The target was UPF0473 protein A6M13_01190 from Caryophanon, or possibly one domain of it. Its binding site spanned strands, helices and loops, mixing hydrophobic side chains with polar groups and accessible backbone.

Target sequence: MEEQTFTLQNEVGEDVTCRVVFTFDAEEHSYVLFTVVGDETGQVSALRYILDDNGELSDFADIETDEEWAMVEEVMNTIVSEFSEDQQNFITVTNEQGDDVEFQILHRFQHPETQKDYLFYGDLDDNGMVTEVFASAYASGNNGEVLDLLPIETDDEWAFVEAVLQSLQGEQ

The starting binder had 84 residues, with a proline-rich opening loop followed by four helices: GPPPPPRKLPVSKDMAFYLQLLSMVEKVFGEPASRRLRRLFKEDLDEFLEEARSYIRRLIKDPERRKFYEEMAEKLVERMKRKQ

Backbone model:
């Protein structure tokens, strides 16, 4: 769980902090996958590296060949997809038949005036794709977890929730 | 208290996919990334599609599922262009 970082310099010589996501060794080189702190895209980048005498990442170099990029990209995609699975939040809802059904949490939002918490969630098909979208209010725990689903009760609440949905879909 | 009854929202399958993509991007790459993708969806559908494909290739490991997600992104953009 410890966060590992290193520093690169940008085009104007300013220090840029990079957060290590993963390191791996191939036959000829070692690679670091990282994100740039403050980058709004959250893009994962890659460089070659060598460990220094203290065991720290150093001597960073660009990846040079198409074959090298293809291998690094495959590793990157594997790591990103595994991280994506770990980051997805799910809830269990009991349906009308009494079965527990798992749904994916899609978006959380709060009403600015009432401070009530809401979420959109979706069912999953056999391919893991969301096909239908639902809404609920929820009670949050101290760590932001969903403790309980609560009803959306008033017309004003529904109007707010529907406006958020329309905004997310690019309407209005 | 009793669980609320589920209420299905009037969301098409391609829009459900869009919402799922935004969620996946935000959770893996952060809120600034998902906000940019939302902005592109409203302002520049061609660039939205380019960036959506890039995200899908990183997020989805299985080639058949990746192809399906990319096709959904293309259909979403095609439909949105018709509305303009």
């Amino acid at each position: 769980m410890e966060e590992q970082t290193f520093t690169l310099q940008n085009e104007v010589g300013e220090d840029v902090t990079c957060r290590v996501v993963f390191t791996f060794d191939a036959e000829e080189h070692s690679y670091v996958l990282f994100t740039v702190v403050g980058d709004e895209t959250g893009q994962v980048s890659a460089l070659r590296y060598i460990l220094d005498d203290n065991g720290e990442l150093s001597d960073f170099a660009d990846i040079e060949t198409d074959e090298e990029w293809a291998m690094v990209e495959e590793v990157m995609n594997t790591i990103v997809s595994e991280f994506s699975e770990d980051q997805q939040n799910f809830i269990t809802v009991t349906n009308e038949q009494g079965d527990d059904v798992e749904f994916q949490i899609l978006h959380r939002f709060q009403h600015p005036e009432t401070q009530k918490d809401y979420l959109f969630y979706g069912d999953l098909d056999d391919n893991g794709m969301v096909t239908e979208v639902f809404a609920s209010a929820y009670a949050s725990g101290n760590n932001g977890e969903v403790l309980d689903l609560l009803p959306i009760e008033t017309d004003d609440e529904w109007a707010f929730v529907e406006a958020v949905l329309q905004s997310l879909q690019g309407e209005q | 208290g009793p669980p609320p009854p589920p209420r299905k929202l009037p969301v098409s399958k391609d829009m459900a996919f869009y919402l799922q993509l935004l969620s996946m991007v935000e959770k893996v790459f952060g809120e600034p990334a998902s906000r940019r993708l939302r902005r592109l969806f409203k302002e520049d559908l061609d660039e939205f599609l380019e960036e959506a494909r890039s995200y899908i290739r990183r997020l989805i490991k299985d080639p058949e599922r990746r192809k399906f997600y990319e096709e959904m992104a293309e259909k979403l953009v095609e439909r949105m262009k018709r509305k303009q």

All structures and binding effects described here were computed, and only experiments could confirm them. Each design was made from the best so far, called the parent, and compared with it. Every substitution was in the binder.

The first design changed glutamine 20 to methionine, phenylalanine 29 to serine, proline 32 to arginine and alanine 33 to leucine. Recognition of the target was predicted to deteriorate sharply, and no reliable complex emerged. In the parent's first helix, Gln20 hydrogen-bonded to target Gln104 and the backbone of Gly128 and Val130, while Phe29 lay against target Gly42 and Val80. Methionine lacks the amide and serine the ring, but neither loss was tested alone here.

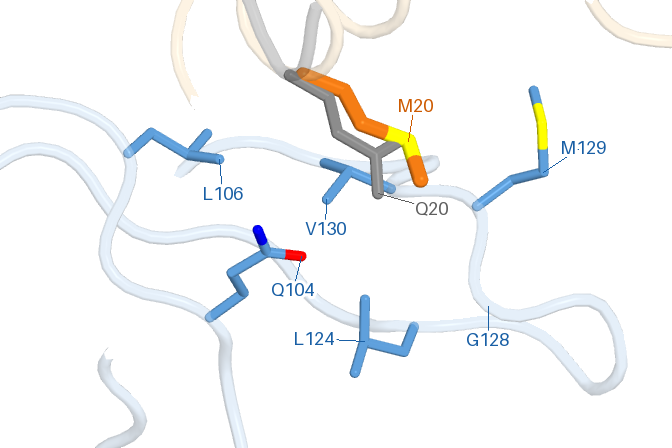
Glutamine 20 to methionine, laid onto the parent's pose near target Gln104, Gly128 and Val130, with the old side chain gray, the new one orange and target residues blue. Throughout, dashed lines are the polar contacts of just the one model drawn; the text goes by what most predictions agree on, which may be fewer bonds.

Next came proline 6 to glycine, leucine 9 to glutamate, lysine 13 to asparagine and arginine 36 to alanine. Per the model, these probably lowered affinity, and the binder's placement became uncertain. Leu9, in the opening loop, had nestled among target Phe120, Val133, Phe134, Ala135 and Leu165. Burying a carboxylate among such hydrophobic groups is costly, making glutamate the leading suspect.

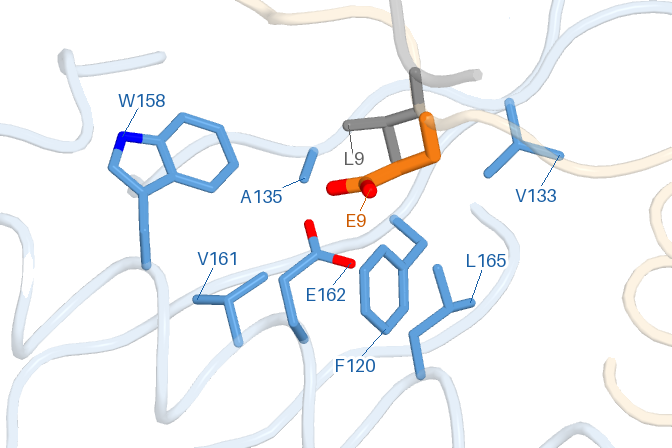
Leucine 9 to glutamate, near target Phe120, Val133, Ala135 and Leu165.

With phenylalanine 17 to tyrosine, leucine 22 to alanine, alanine 33 to serine and phenylalanine 41 to glutamate, computed affinity seemed far lower than the parent's. No convincing pose remained. Binder Phe41 had rested on target Gln169, but the other three only grazed the target. Such sparse contacts did not explain the drop, though losing hydrophobic bulk might have disturbed the binder's own fold.

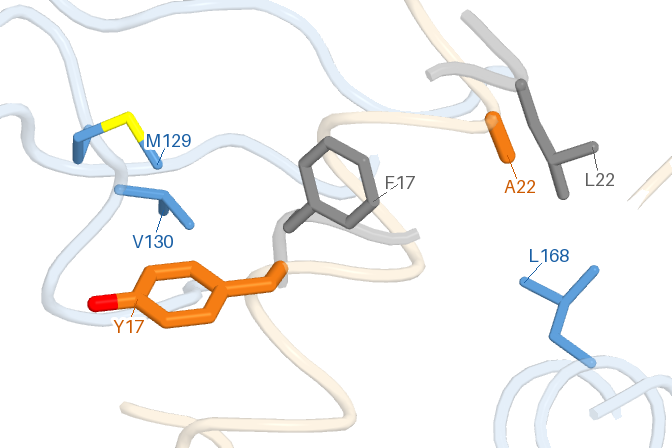
Phenylalanine 17 to tyrosine and leucine 22 to alanine, near target Met129, Val130 and Leu168.

When leucine 19 to isoleucine was paired with leucine 59 to threonine, predicted recognition deteriorated. In the first helix, Leu19 had touched target Val133 and Leu168; isoleucine kept Leu168 but traded Val133 for Leu106. Thr59, in the third helix, lost a faint contact with target Ser81 and Ser84. Both replacements branch close to the backbone, which suits helices less well and may have altered the fit.

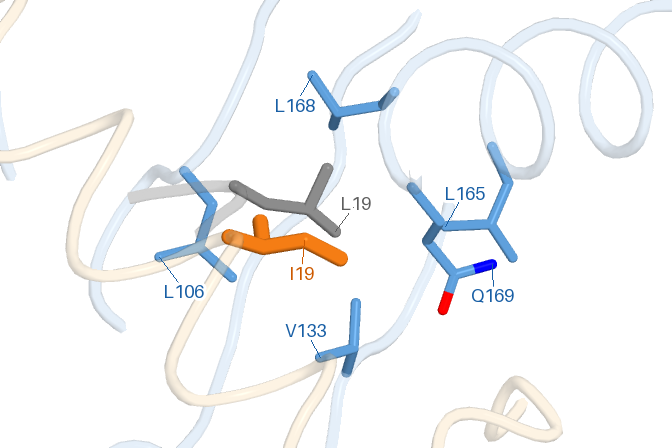
Leucine 19 to isoleucine, near target Leu106, Val133 and Leu168.

Changing methionine 15 to serine, leucine 22 to phenylalanine, phenylalanine 41 to proline and lysine 42 to arginine probably reduced affinity, according to the model. Ser15 added a hydrogen bond to target Gln169, but the pose shifted and binder positions 41 and 42 let go of target Gln169 and Gly170. Proline, which cannot donate a backbone hydrogen bond, may have distorted the second helix.

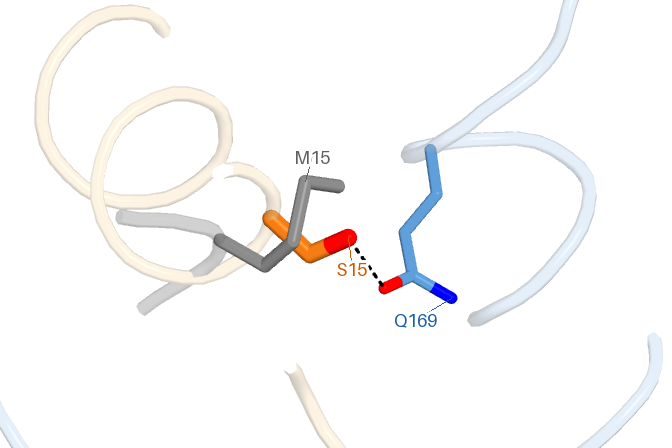
Methionine 15 to serine, beside target Gln169.

Another design combined lysine 13 to leucine, proline 32 to alanine, leucine 59 to phenylalanine and tyrosine 69 to lysine. Its predicted affinity appeared about the same as the parent's. Leu13 settled against target Thr131, Ala32 against Gly38 and Glu40, and Phe59 against Val80 and Ser84. Lys69 kept tyrosine's contact with target Met129 and bonded to the Gly128 backbone. However, binder Gln20 lost its Met129 contact and its bond to Val130, so gains and losses may have cancelled. The starting design remained the parent.

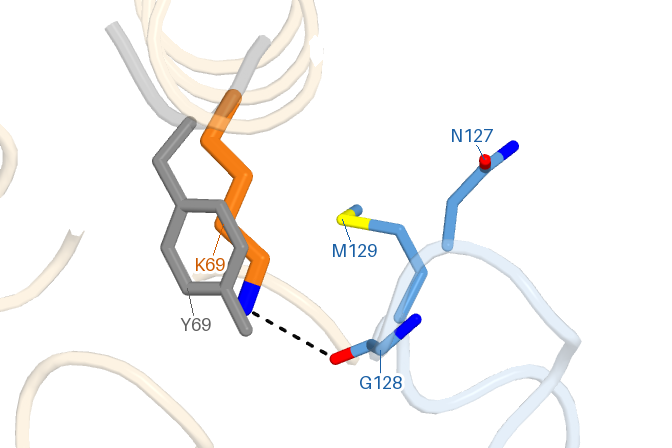
Tyrosine 69 to lysine, near target Asn127, Gly128 and Met129.

After proline 6 to phenylalanine, serine 23 to leucine, proline 32 to lysine and leucine 59 to tyrosine, recognition was expected to be much poorer. The model could not place the binder reliably. Ser23, in the first helix, had sat against target Leu106 and hydrogen-bonded to its backbone. Leucine is bulkier and has no hydroxyl, a plausible mismatch, although the other substitutions could have contributed.

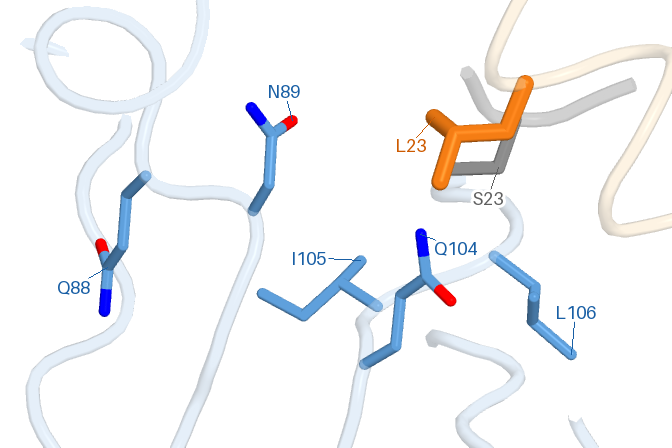
Serine 23 to leucine, near target Gln104, Ile105 and Leu106.

Alanine 16 to lysine was tried alone, and the model indicated a large fall in affinity, with no dependable pose. Ala16 had pressed its methyl group against target Val130 and Thr131. The first helix apparently approached too closely here to accommodate a long, charged side chain.

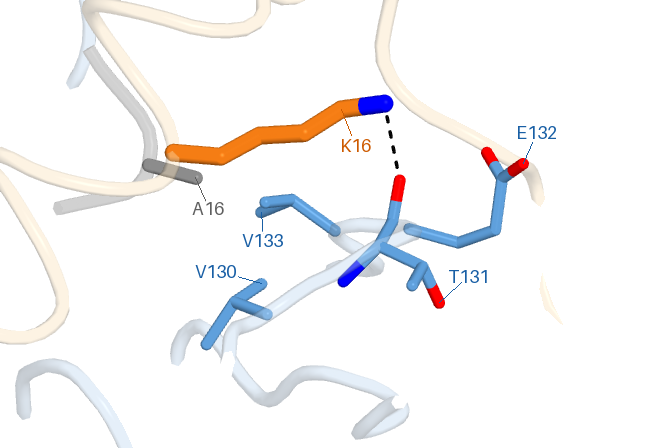
Alanine 16 to lysine, near target Val130, Thr131 and Val133.

The design with proline 6 to isoleucine, valine 11 to leucine, methionine 24 to isoleucine and arginine 58 to asparagine seemed, computationally, to have lower affinity. Its position on the target was unresolved. In the parent's loop, Pro6 had touched target Phe134, and Val11 had fitted against Val133 and Leu165; Met24 and Arg58 made only glancing contacts. Reshaping the loop's hydrophobic side chains might have spoiled their fit.

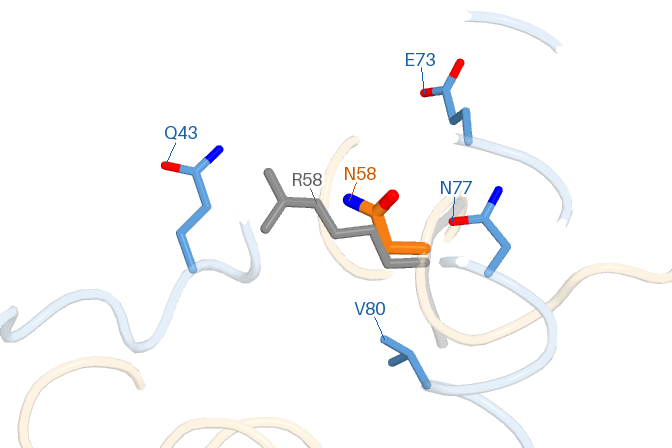
Arginine 58 to asparagine, laid onto the parent's pose near target Gln43, Asn77 and Val80.

With proline 6 to histidine and lysine 27 to asparagine, recognition was predicted to improve. His6 lay against target Tyr121 instead of Phe134, and neighbouring binder Arg7 gained a backbone hydrogen bond with target Ala135. At position 27, lysine had simply leaned on target Gln87 and Gln88, whereas asparagine's short amide hydrogen-bonded to Gln88. A better-seated loop, the new polar pairing or both could have helped. This design became the parent.

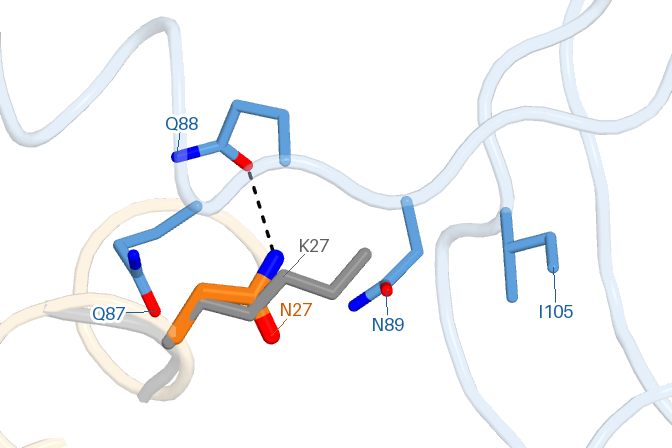
Lysine 27 to asparagine, near target Gln87, Gln88 and Asn89.

Methionine 24 to phenylalanine, on its own, probably lowered affinity in the model. Met24 had rested on target Gln88, but the ring met Gln104 instead. Despite new contacts elsewhere, binder Arg7, Ser23 and Asn27 lost their hydrogen bonds to target Ala135, Leu106 and Gln88, respectively. Flexible methionine evidently fitted this spot better than a rigid ring.

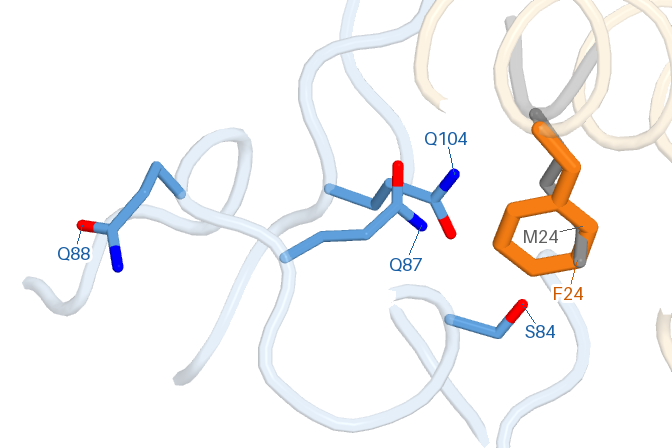
Methionine 24 to phenylalanine, near target Gln88 and Gln104.

For proline 2 to lysine, methionine 24 to valine, proline 32 to tyrosine and lysine 61 to arginine, computed affinity appeared lower than the parent's. The pose moved. Lys2 gave up proline's contact with target Phe134, Val24 turned from Gln88 to Phe83, and Tyr32 went from Glu40 to Gly38. Arg61 touched target Asn77 and Ser81 but lacked lysine's salt bridge to Glu82. Binder Asn27 again lost its bond to Gln88, hinting that position 24 helped seat it.

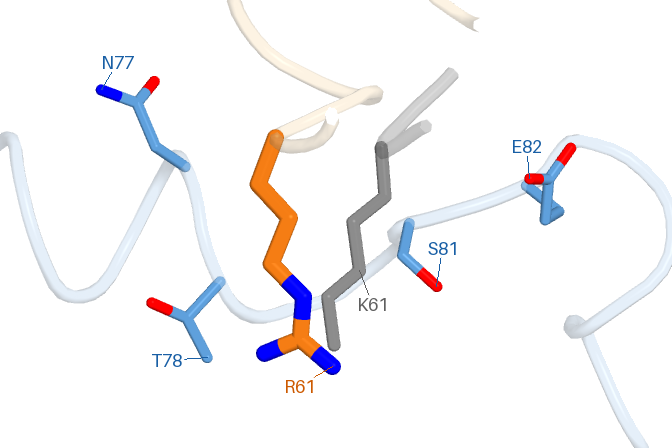
Lysine 61 to arginine, near target Asn77, Ser81 and Glu82.

Once the single substitution proline 32 to serine was made, predicted recognition improved. In the second helix, proline had touched target Glu40; serine kept that contact, reached Gly38 and hydrogen-bonded to its backbone. Nearby, binder Asn27 and Val28 gained backbone bonds to target Arg19, and Phe29 met Gly42. A small hydrogen-bond donor seemed to let this region settle against the target's loop. Ser32 joined His6 and Asn27 in the new parent.

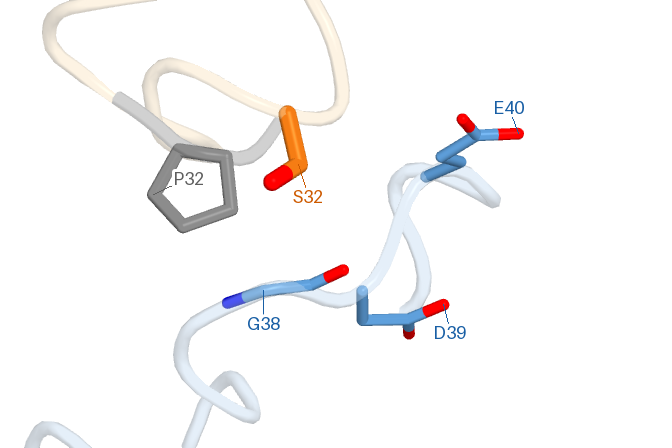
Proline 32 to serine, near target Gly38, Asp39 and Glu40.

Alanine 16 to valine, alanine 33 to threonine, phenylalanine 41 to glutamine and lysine 61 to arginine together probably weakened binding, by the model's estimate. Val16 additionally reached target Val133, Thr33 bonded to the Asp39 backbone, and Arg61 this time preserved the Glu82 salt bridge. Yet binder Val11 lost target Val133, and Ser23 lost its bond to Leu106. Even modest extra bulk at position 16 may have displaced the helix, though valine was not tested alone.

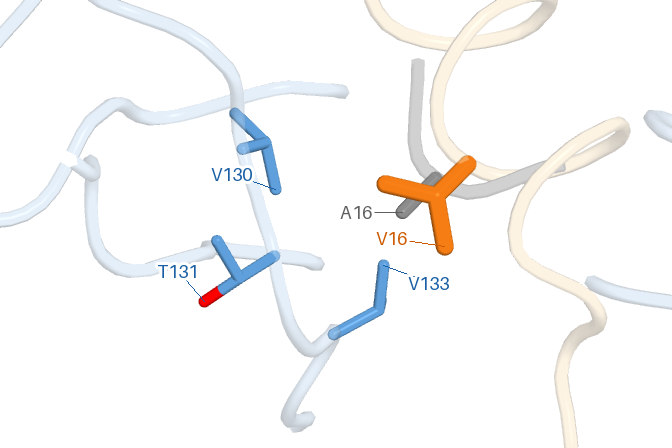
Alanine 16 to valine, near target Val130, Thr131 and Val133.

The combination of arginine 7 to methionine, methionine 15 to alanine, glutamine 20 to methionine and lysine 42 to leucine seemingly had lower modelled affinity. Met7 retained the backbone bond to target Ala135 and the contact with Trp158, and Leu42 rested on Gly170. Ala15, however, scarcely reached target Gln169. Met20 still touched target Met129 and Val130 but made none of glutamine's hydrogen bonds, suggesting that filling this space was insufficient without the amide.

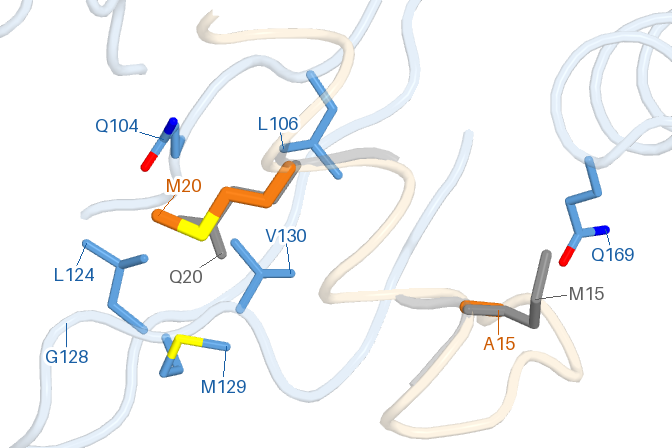
Glutamine 20 to methionine and methionine 15 to alanine, near target Gln104, Gly128, Met129, Val130 and Gln169.

With histidine 6 to threonine, leucine 9 to isoleucine, asparagine 27 to methionine and leucine 59 to isoleucine, recognition was expected to deteriorate greatly. No trustworthy complex was found. Isoleucine preserved Leu9's hydrophobicity, but its different branching may have fitted poorly among target Phe120, Val133 and Leu165. Met27 also lacked the amide that had bonded to target Gln88, so the cause remained ambiguous.

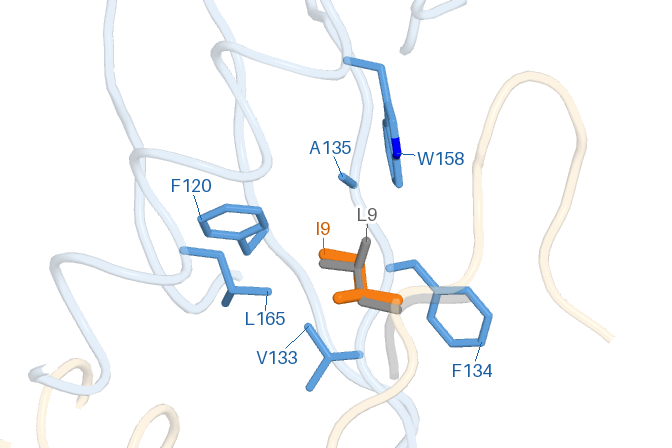
Leucine 9 to isoleucine, near target Phe120, Val133, Phe134 and Leu165.

Histidine 6 to glutamine, asparagine 27 to alanine, valine 28 to alanine and phenylalanine 29 to tyrosine probably cut affinity severely, per the model. Gln6 found target Phe134, but the alanines made only faint contacts. The bonds to target Arg19 and Gln88 disappeared, as did Val28's fit against Phe83 and Ser84, while Tyr29 kept Gly42 but lost Val44. Binder Ser23 and Ser32 also lost hydrogen bonds, suggesting that this end of the first helix supported its neighbours.

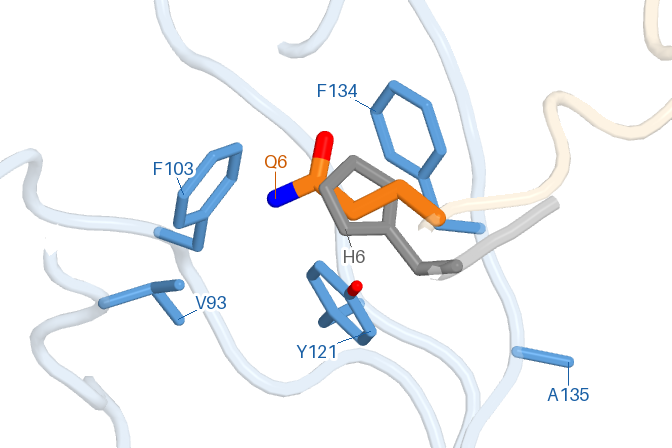
Histidine 6 to glutamine, near target Tyr121, Phe134 and Ala135.

With lysine 13 to proline, phenylalanine 17 to histidine, arginine 35 to glutamate and phenylalanine 68 to leucine, predicted affinity appeared higher than the parent's. Where Phe17 had only brushed the target, His17 lay against Met129 and hydrogen-bonded to the Val130 backbone, something a phenyl ring cannot do. Leu68, in the fourth helix, kept target Asn127 and added Met129, although binder Met72 lost that contact. Pro13 remained peripheral and Glu35 had no lasting target contact. No substitution could take sole credit, and all four were kept.

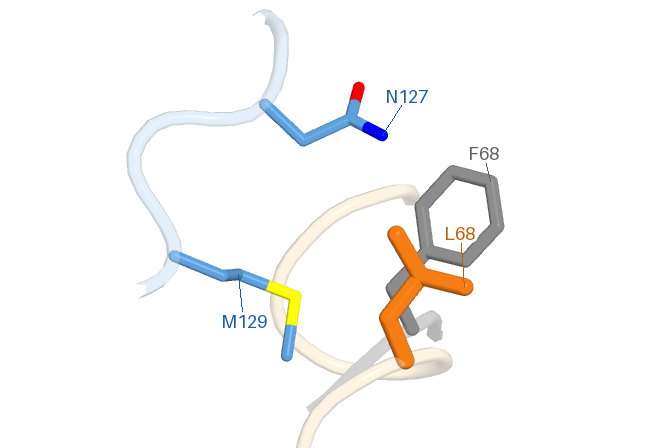
Phenylalanine 68 to leucine, near target Asn127 and Met129.

That design was the best overall, with a confidently modelled interface and far better predicted binding than the start. It carried His6, Pro13, His17, Asn27, Ser32, Glu35 and Leu68.

Final sequence: GPPPPHRKLPVSPDMAHYLQLLSMVENVFGESASERLRRLFKEDLDEFLEEARSYIRRLIKDPERRKLYEEMAEKLVERMKRKQ

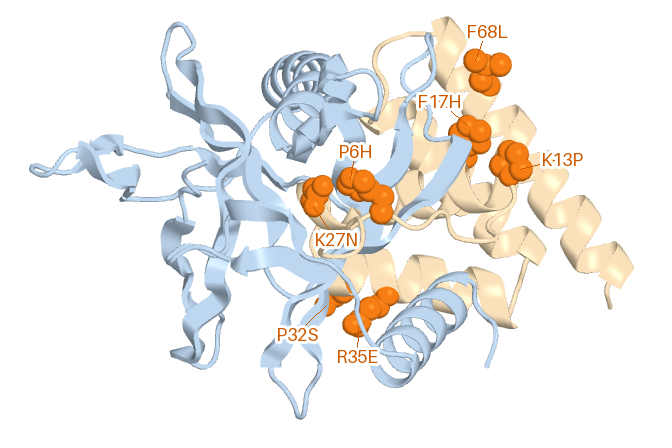
The final complex, with the target pale blue, the binder pale orange and side chains that differ from the start as orange spheres.

The predictions favored a binder whose opening loop paired with the target's backbone at Val133 and Ala135, with Leu9 and Val11 covering the hydrophobic patch around target Val133 and Leu165. Along the first helix, they favored a small Ala16, a flexible Met24, and hydrophobic Leu19, Val28 and Phe29. Between these lay compact polar partners: His17 for target Val130, Gln20 for Gln104 and the Gly128 and Val130 backbone, Ser23 for Leu106, and Asn27 for Gln88. Ser32 suited the target's loop at Gly38.

The clearest things to avoid, each tested alone, were lysine at binder position 16 and phenylalanine at 24. Combined substitutions argued more tentatively against changing the charge or shape of Leu9, removing the polar groups at 20, 23 and 27, or shrinking Val28. Throughout, added contacts were no guarantee of better predicted binding when existing hydrogen bonds were lost.